The binder covers a patch of an HxlR family transcriptional regulator from Bacillota that spans helices, strands and nearby loops. This surface mixes positively charged side chains with aromatic and aliphatic ones. The binder is a helical minibinder of 71 residues, which meets it mainly through its second helix.

Target sequence: MCLTLREEIKTKLKNKNFHCEKELTLSIISGKWKVVILWHLGVEGPHRFSDLQRLFENISHKTLSNQLKELIEDGIISRKVYPETPPKVEYSMTDLGYTLLPIIELMFTWGKKRITQLKQEKLI

Starting binder: SLDELEAAVREKYEAKYDANVKKLEAVDNSGLSEKEKRKKKEDIYDQMGVLDVEEDAQLDIIKELREIAAQ

Computed backbone of the complex, before any changes:
Amino acid sequence: MCLTLREEIKTKLKNKNFHCEKELTLSIISGKWKVVILWHLGVEGPHRFSDLQRLFENISHKTLSNQLKELIEDGIISRKVYPETPPKVEYSMTDLGYTLLPIIELMFTWGKKRITQLKQEKLI
Amino acid sequence: SLDELEAAVREKYEAKYDANVKKLEAVDNSGLSEKEKRKKKEDIYDQMGVLDVEEDAQLDIIKELREIAAQ
């Protein structure tokens, strides 16, 4: 289970700084970008770096690169280099990453219902 | 040393990332159409993905050398 985790998460598990499995899950997916990245990779398939950059108007390239590296180190996505001219790098969900997709879809379903409610109340 | 070699790899790729940031700025400041800007920026962003792969490959070699040295 922990064979493909970032060292900072492994350290927290070893030091018992995690109170429950909920903190493990949050450590892996938390942040402004990762859940949306994973949804697109899970639903739409492999993406190039430029495809992912286009999803987010205000993410810096360095931030996107770091998010992808963390997801790779946690075993949630993988990347593959195709030897074209110029070379192509694609990111895709791993089998482990696909186990998160139903959870992500439930999060977005909740958000969609909430948006509908807010529109009906004329708050947006 | 391996620490010095790792620092050199990280510095080299930071410079390559910074060069690509400057290319993005030049595209934004160009007289190109929005369609042309988007296409050029896509190519630059895809190169940044390639740089990530290259840097990680070199860091993985250093990690392997550290494991050998620790035996």

All structures and outcomes here are computed, and none has been checked by experiment.

## Variant 1: Asp46→Ala/Met48→Gln

In the binder's second helix, Asp46 forms a salt bridge with target Arg48 and hydrogen bonds to the side chain and backbone of target Ser50, while Met48 rests on target His61. Replacing both probably impairs binding. No reliable bound structure emerges. Losing the aspartate's polar contacts is a plausible cause, but the two edits cannot be separated.

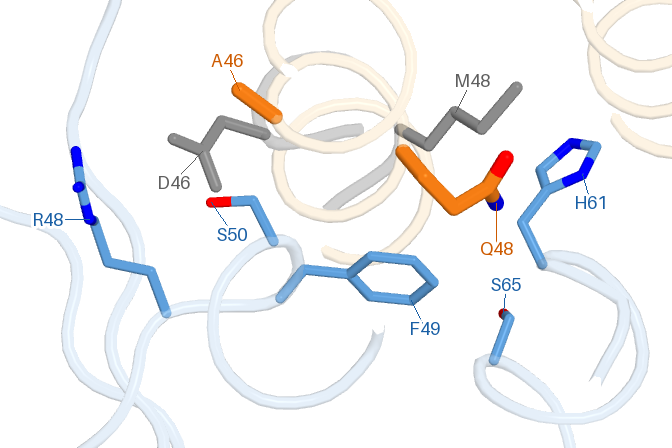
Asp46→Ala/Met48→Gln near target Arg48, Ser50 and His61, with old side chains gray, new ones orange and target residues blue. Here and below, any dashes link polar atoms that lie close in one sampled model; some don't hold up in repeat predictions, and the text doesn't count them.

## Variant 2: Val53→Leu

Further along that helix, Val53 sits against target strand residues Arg79, Val81 and Val89. Leucine is predicted to be detrimental to binding. The binder cannot be placed with confidence, perhaps because a longer side chain crowds the strands.

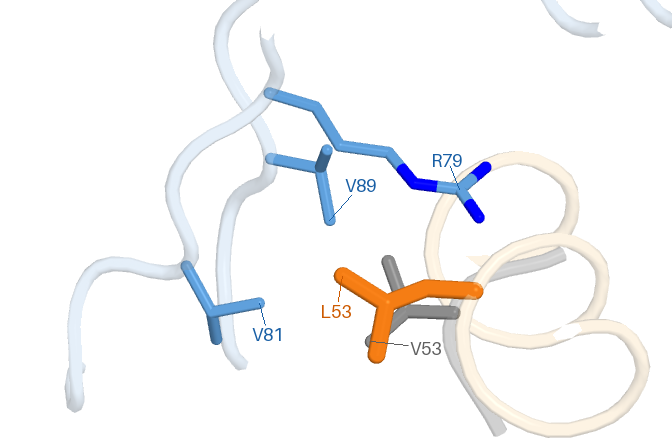
Val53→Leu beside target Arg79, Val81 and Val89.

## Variant 3: Asp46→Glu

This edit lengthens the binder side chain that engages target Arg48 and Ser50, keeping its charge. Predicted binding is diminished. There is no dependable pose to inspect, but the result suggests that the carboxylate's placement matters as well as its charge.

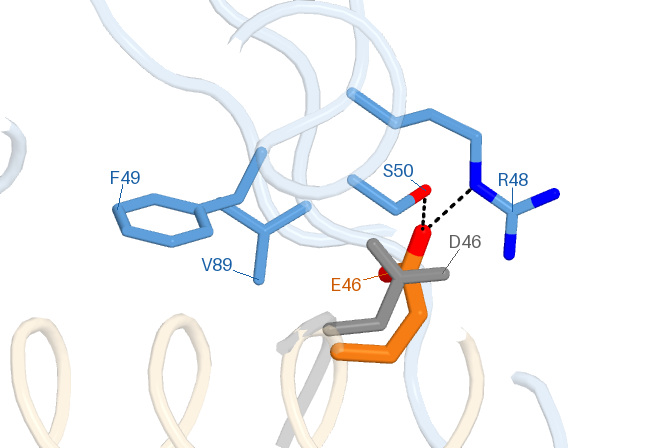
Asp46→Glu with target Arg48, Phe49 and Ser50.

## Variant 4: Val53→Ile

Isoleucine keeps the branching of binder Val53 and adds one carbon against target Arg79, Val81 and Val89. The prediction is a probable impairment. As with leucine, the bound arrangement is uncertain, and space here may be tight.

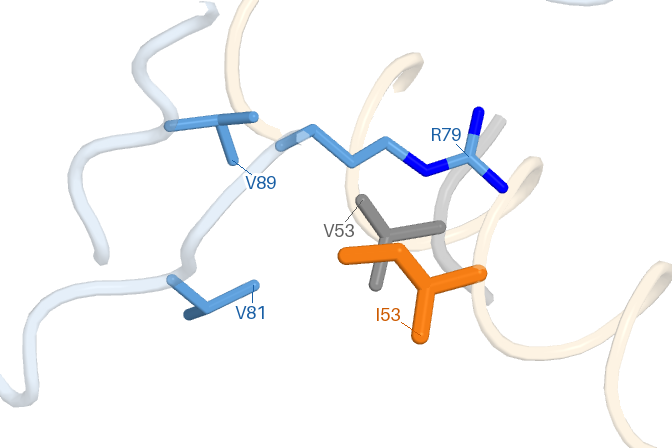
Val53→Ile facing target Arg79, Val81 and Val89.

## Variant 5: Asp52→Asn

Binder Asp52, in the second helix, hydrogen bonds to target Ser65. Its neutral amide counterpart is predicted to harm binding. No clear pose results. Asparagine can also form hydrogen bonds, so the negative charge may be what suits this basic surface.

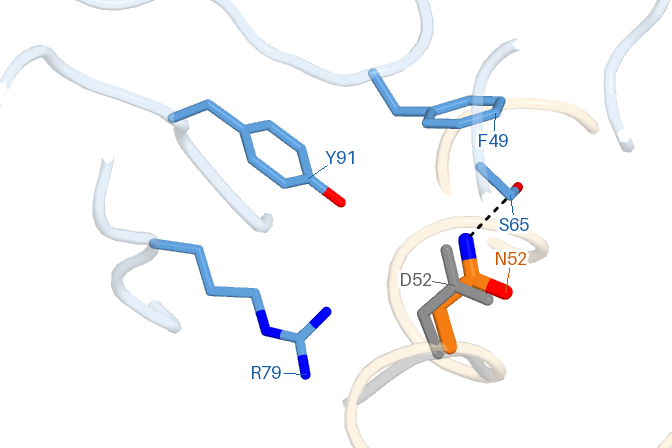
Asp52→Asn among target Phe49, Ser65, Arg79 and Tyr91.

## Variant 6: Met48→Val

Binder Met48, which leans on target His61, becomes a short, branched valine. Predicted binding is greatly enhanced. Val48 touches both Phe49 and His61 on the target, and a less flexible hydrophobic side chain probably settles more readily against these rings. This becomes the best design so far.

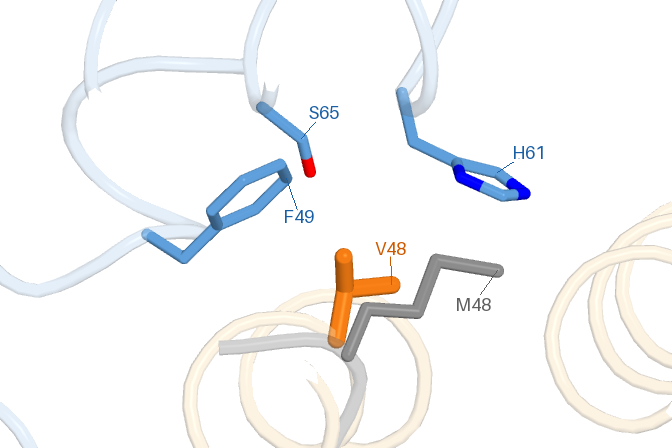
Met48→Val next to target Phe49 and His61.

## Variant 7: Tyr17→Asn/Asp56→Tyr

In the Val48 binder, first-helix Tyr17 lies against target His61 and second-helix Asp56 forms a salt bridge with target Arg79. The paired edits are a probable wash. Asn17 makes a backbone hydrogen bond with target His61 and touches target Lys62, while Tyr56 lies along target Arg79. The new contacts may simply offset the old, and neither edit is kept.

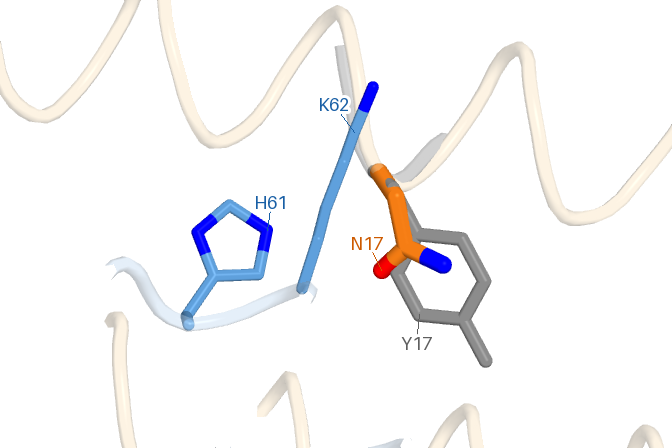
Tyr17→Asn with target His61 and Lys62.

## Variant 8: Tyr45→Trp

Tyr45, in the binder's second helix, contacts target Phe49, Ser50, Gln53 and His61. Applied to this binder, tryptophan is predicted to be detrimental. It retains those partners and adds a hydrogen bond to target Gln53, so the contacts do not explain the decline. Tyr45 stays.

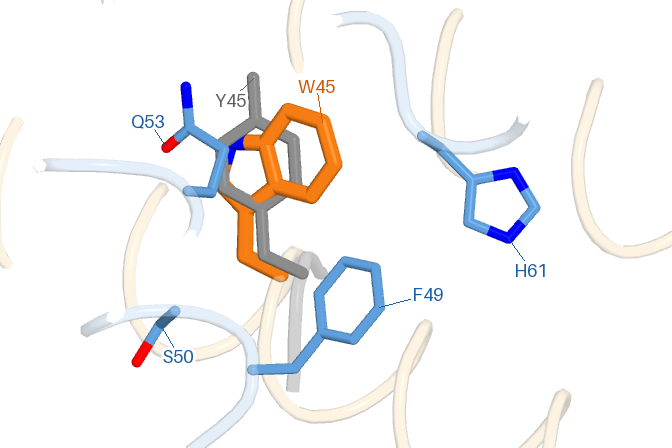
Tyr45→Trp against target Phe49, Ser50, Gln53 and His61.

## Variant 9: Val50→Arg

Binder Val50, also in the second helix, only grazes target Pro87 and Val89. With arginine, predicted binding is essentially unaffected. Arg50 reaches target Pro86 and Pro87 and hydrogen bonds to the latter's backbone. The cost of ordering a long side chain may cancel that gain, and valine is retained.

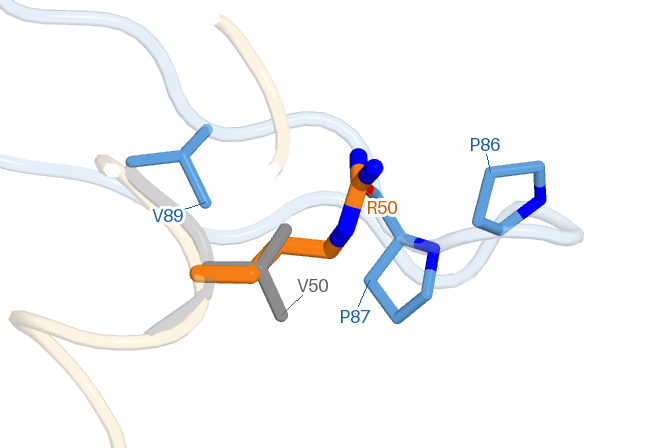
Val50→Arg near target Pro86, Pro87 and Val89.

## Variant 10: Glu42→Asp/Val48→Phe

Glu42, in the binder's second helix, pairs with target Arg48 and Arg54 and touches target Ser50, but lies near the like charge of target Asp51. Binder Val48 contacts target Phe49 and His61. Together the edits give a probable improvement.

Asp42 keeps target Ser50 and Arg54 as partners, and Phe48 meets the same rings as valine did. The salt bridge from binder Glu14 to target Lys62 disappears, as does the contact from binder Tyr45 to target His61. Aromatic packing or reduced repulsion could explain the gain, though neither edit is tested alone. Both are carried forward.

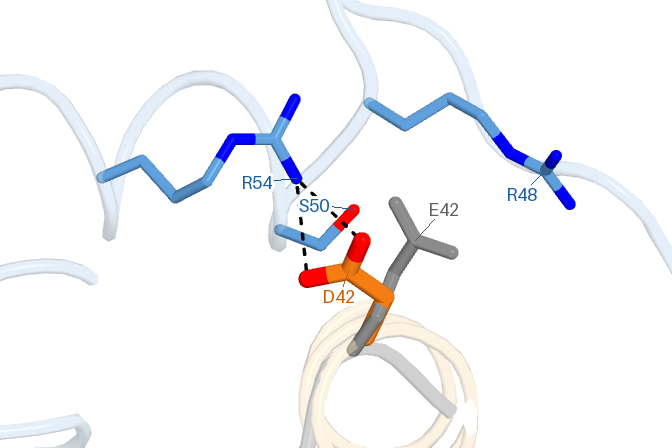
Glu42→Asp beside target Arg48, Ser50 and Arg54.

## Variant 11: Tyr45→Trp

With Asp42 and Phe48 in the binder, Tyr45 touches target Phe49, Ser50 and Gln53. In this setting, tryptophan is predicted to benefit binding. The larger ring holds those contacts and extends to target Ser60 and His61.

The same edit ranks worse in variant 8, where tyrosine already reaches target His61. The neighbouring edits plausibly leave a gap that tryptophan can fill. Trp45 joins the best design so far.

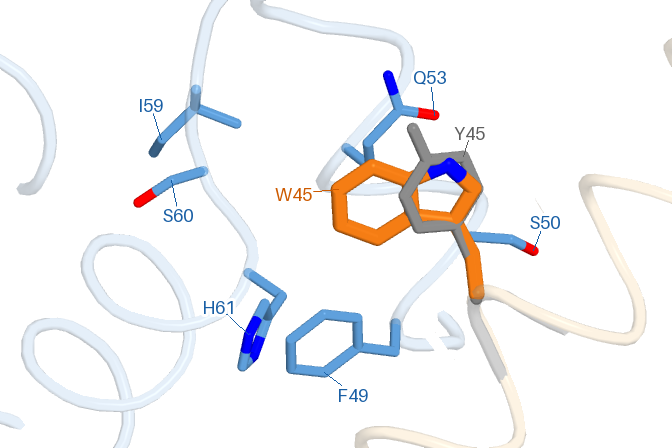
Tyr45→Trp among target Phe49, Gln53, Ser60 and His61.

## Variant 12: Asp42→Asn

This edit neutralizes binder Asp42, which touches target Ser50 and forms a salt bridge with target Arg54. Modelled binding is about the same. Asn42 keeps the serine contact and hydrogen bonds to the arginine, apparently an adequate substitute. The edit is not adopted.

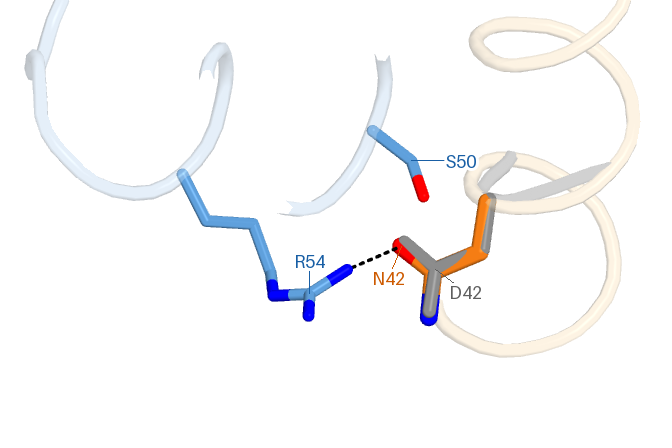
Asp42→Asn with target Ser50 and Arg54.

## Variant 13: Arg38→Asp

Arg38, earlier in the binder's second helix, has no lasting contact with the target. Reversing its charge is a probable wash. Aspartate finds no steady partner either, likely because the position lies outside the interface, and Arg38 stays.

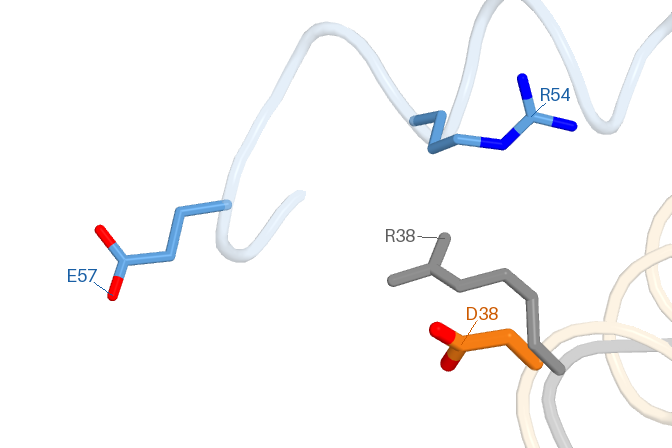
Arg38→Asp shown with target Arg54 and Glu57.

## Variant 14: Arg38→Glu

Here the unengaged binder Arg38 becomes the longer acid. This is predicted to be neutral for binding. The extra reach still yields no persistent contact, suggesting that charge here matters little. The edit is set aside.

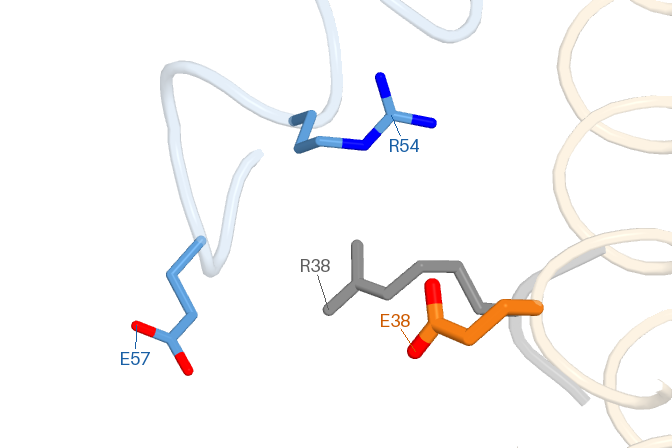
Arg38→Glu shown with target Arg54 and Glu57.

## Variant 15: Asp46→Ser

A small, uncharged serine replaces the binder aspartate that links target Arg48 and Ser50. Predicted binding is sharply diminished. Ser46 still hydrogen bonds to target Ser50, but loses both the bond to its backbone and all contact with target Arg48. Binder Asp42 also comes away from target Ser50. A hydroxyl seemingly cannot do the several jobs of this carboxylate, so Asp46 remains.

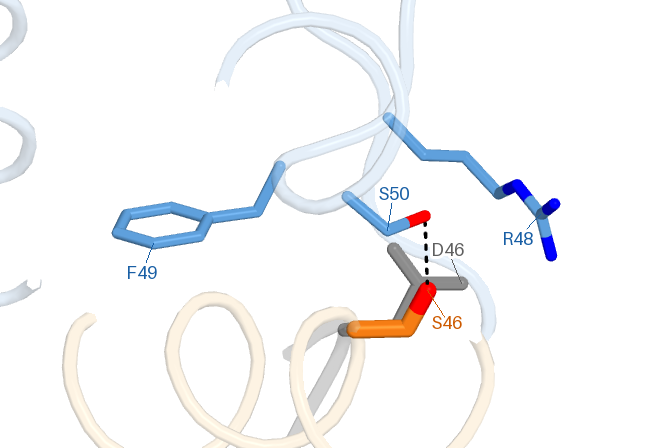
Asp46→Ser beside target Arg48, Phe49 and Ser50.

## Variant 16: Asp46→Gly/Phe48→His

Binder Asp46 holds target Arg48 and Ser50, while binder Phe48 rests on target Phe49 and His61. Editing both is a probable impairment, and a large one. No trustworthy complex is obtained. Glycine removes the carboxylate and tends to loosen helices, while histidine makes the ring more polar, so either could contribute.

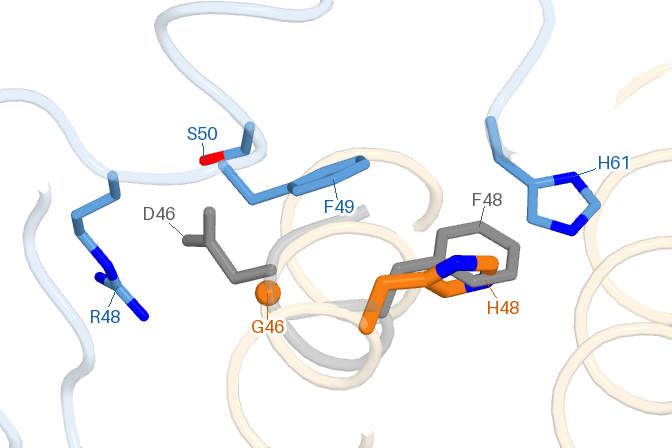
Asp46→Gly/Phe48→His near target Arg48, Phe49, Ser50 and His61.

## Variant 17: Asp42→Thr

Threonine replaces binder Asp42 at its contacts with target Ser50 and Arg54. The edit is predicted to be neutral. Thr42 offers just a hydrogen bond to the arginine, again suggesting that the salt bridge is dispensable. Asp42 stays.

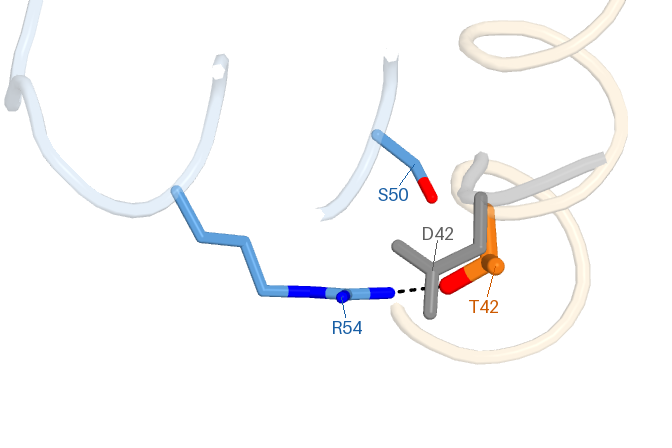
Asp42→Thr facing target Ser50 and Arg54.

## Variant 18: Asp42→Ala/Val50→Met

Binder Asp42 engages target Ser50 and Arg54, and binder Val50 now rests on target Pro87. With both edited, expected binding is little changed. Ala42 only brushes the aspartate's partners, Met50 spreads over target Val81, Pro87 and Val89, and binder Asp46 gains packing against target Ser50. The effects may cancel or may both be small. Neither edit is kept.

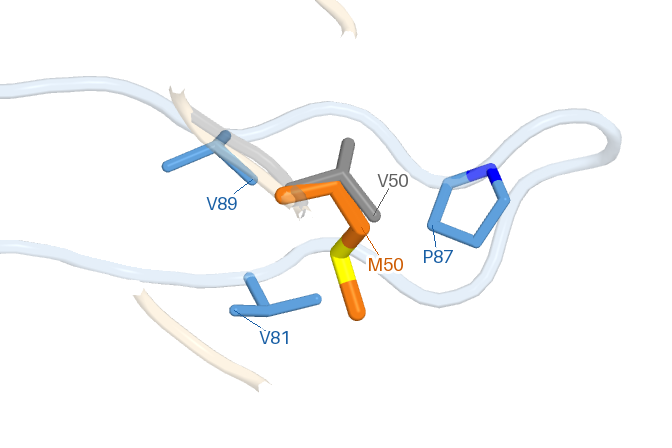
Val50→Met against target Val81, Pro87 and Val89.

## Variant 19: Gly49→Ala

Gly49, in the binder's second helix, scarcely reaches target Phe49, Val89 and Tyr91. Adding a methyl group is a probable wash. Ala49 sits against all of them, and binder Asp46 gains packing on target Ser50, but the added burial may be too small to matter. Glycine is retained.

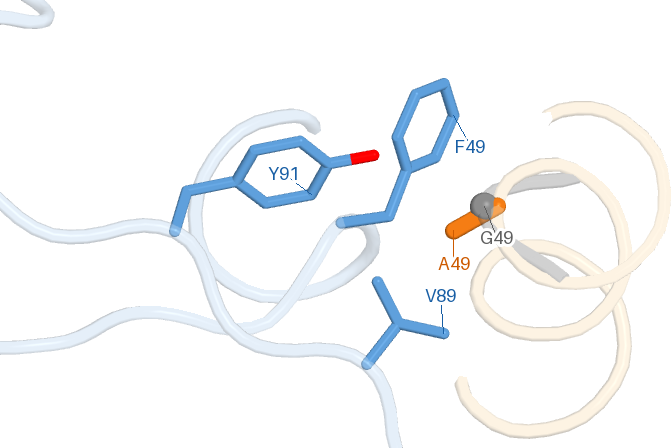
Gly49→Ala among target Phe49, Val89 and Tyr91.

## The best design and what the predictions favor

The best design overall is variant 11, which carries Glu42→Asp/Tyr45→Trp/Met48→Phe relative to the start. It ranks far above the starting binder, and its interface is predicted with confidence.

Final binder: SLDELEAAVREKYEAKYDANVKKLEAVDNSGLSEKEKRKKKDDIWDQFGVLDVEEDAQLDIIKELREIAAQ

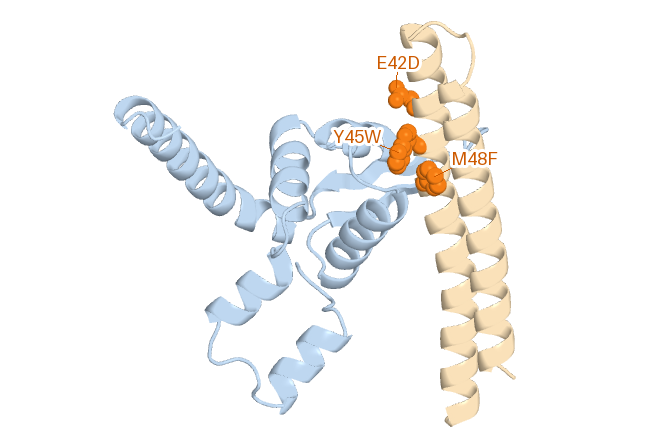
The whole final complex, with the target pale blue, the binder pale orange and side chains that differ from the start as orange spheres.

The predictions favor a helix that presents well-placed acids beside hydrophobic side chains. Binder position 46 calls for aspartate to engage target Arg48 and Ser50, with both glutamate and serine falling short. Position 52, facing target Ser65, prefers aspartate to asparagine. Against the target's strands, position 53 prefers valine to leucine or isoleucine.

Over target Phe49 and His61, binder position 48 does better with valine than methionine, and better again with phenylalanine accompanied by Asp42. Tryptophan at 45 is favored only in that latter setting, so these positions are best chosen together. Binder positions 38, 42 and 50 tolerate varied side chains, and extra contacts at 49 or 50 bring no clear predicted gain. The things to avoid are changing Asp46, neutralizing Asp52 and enlarging Val53.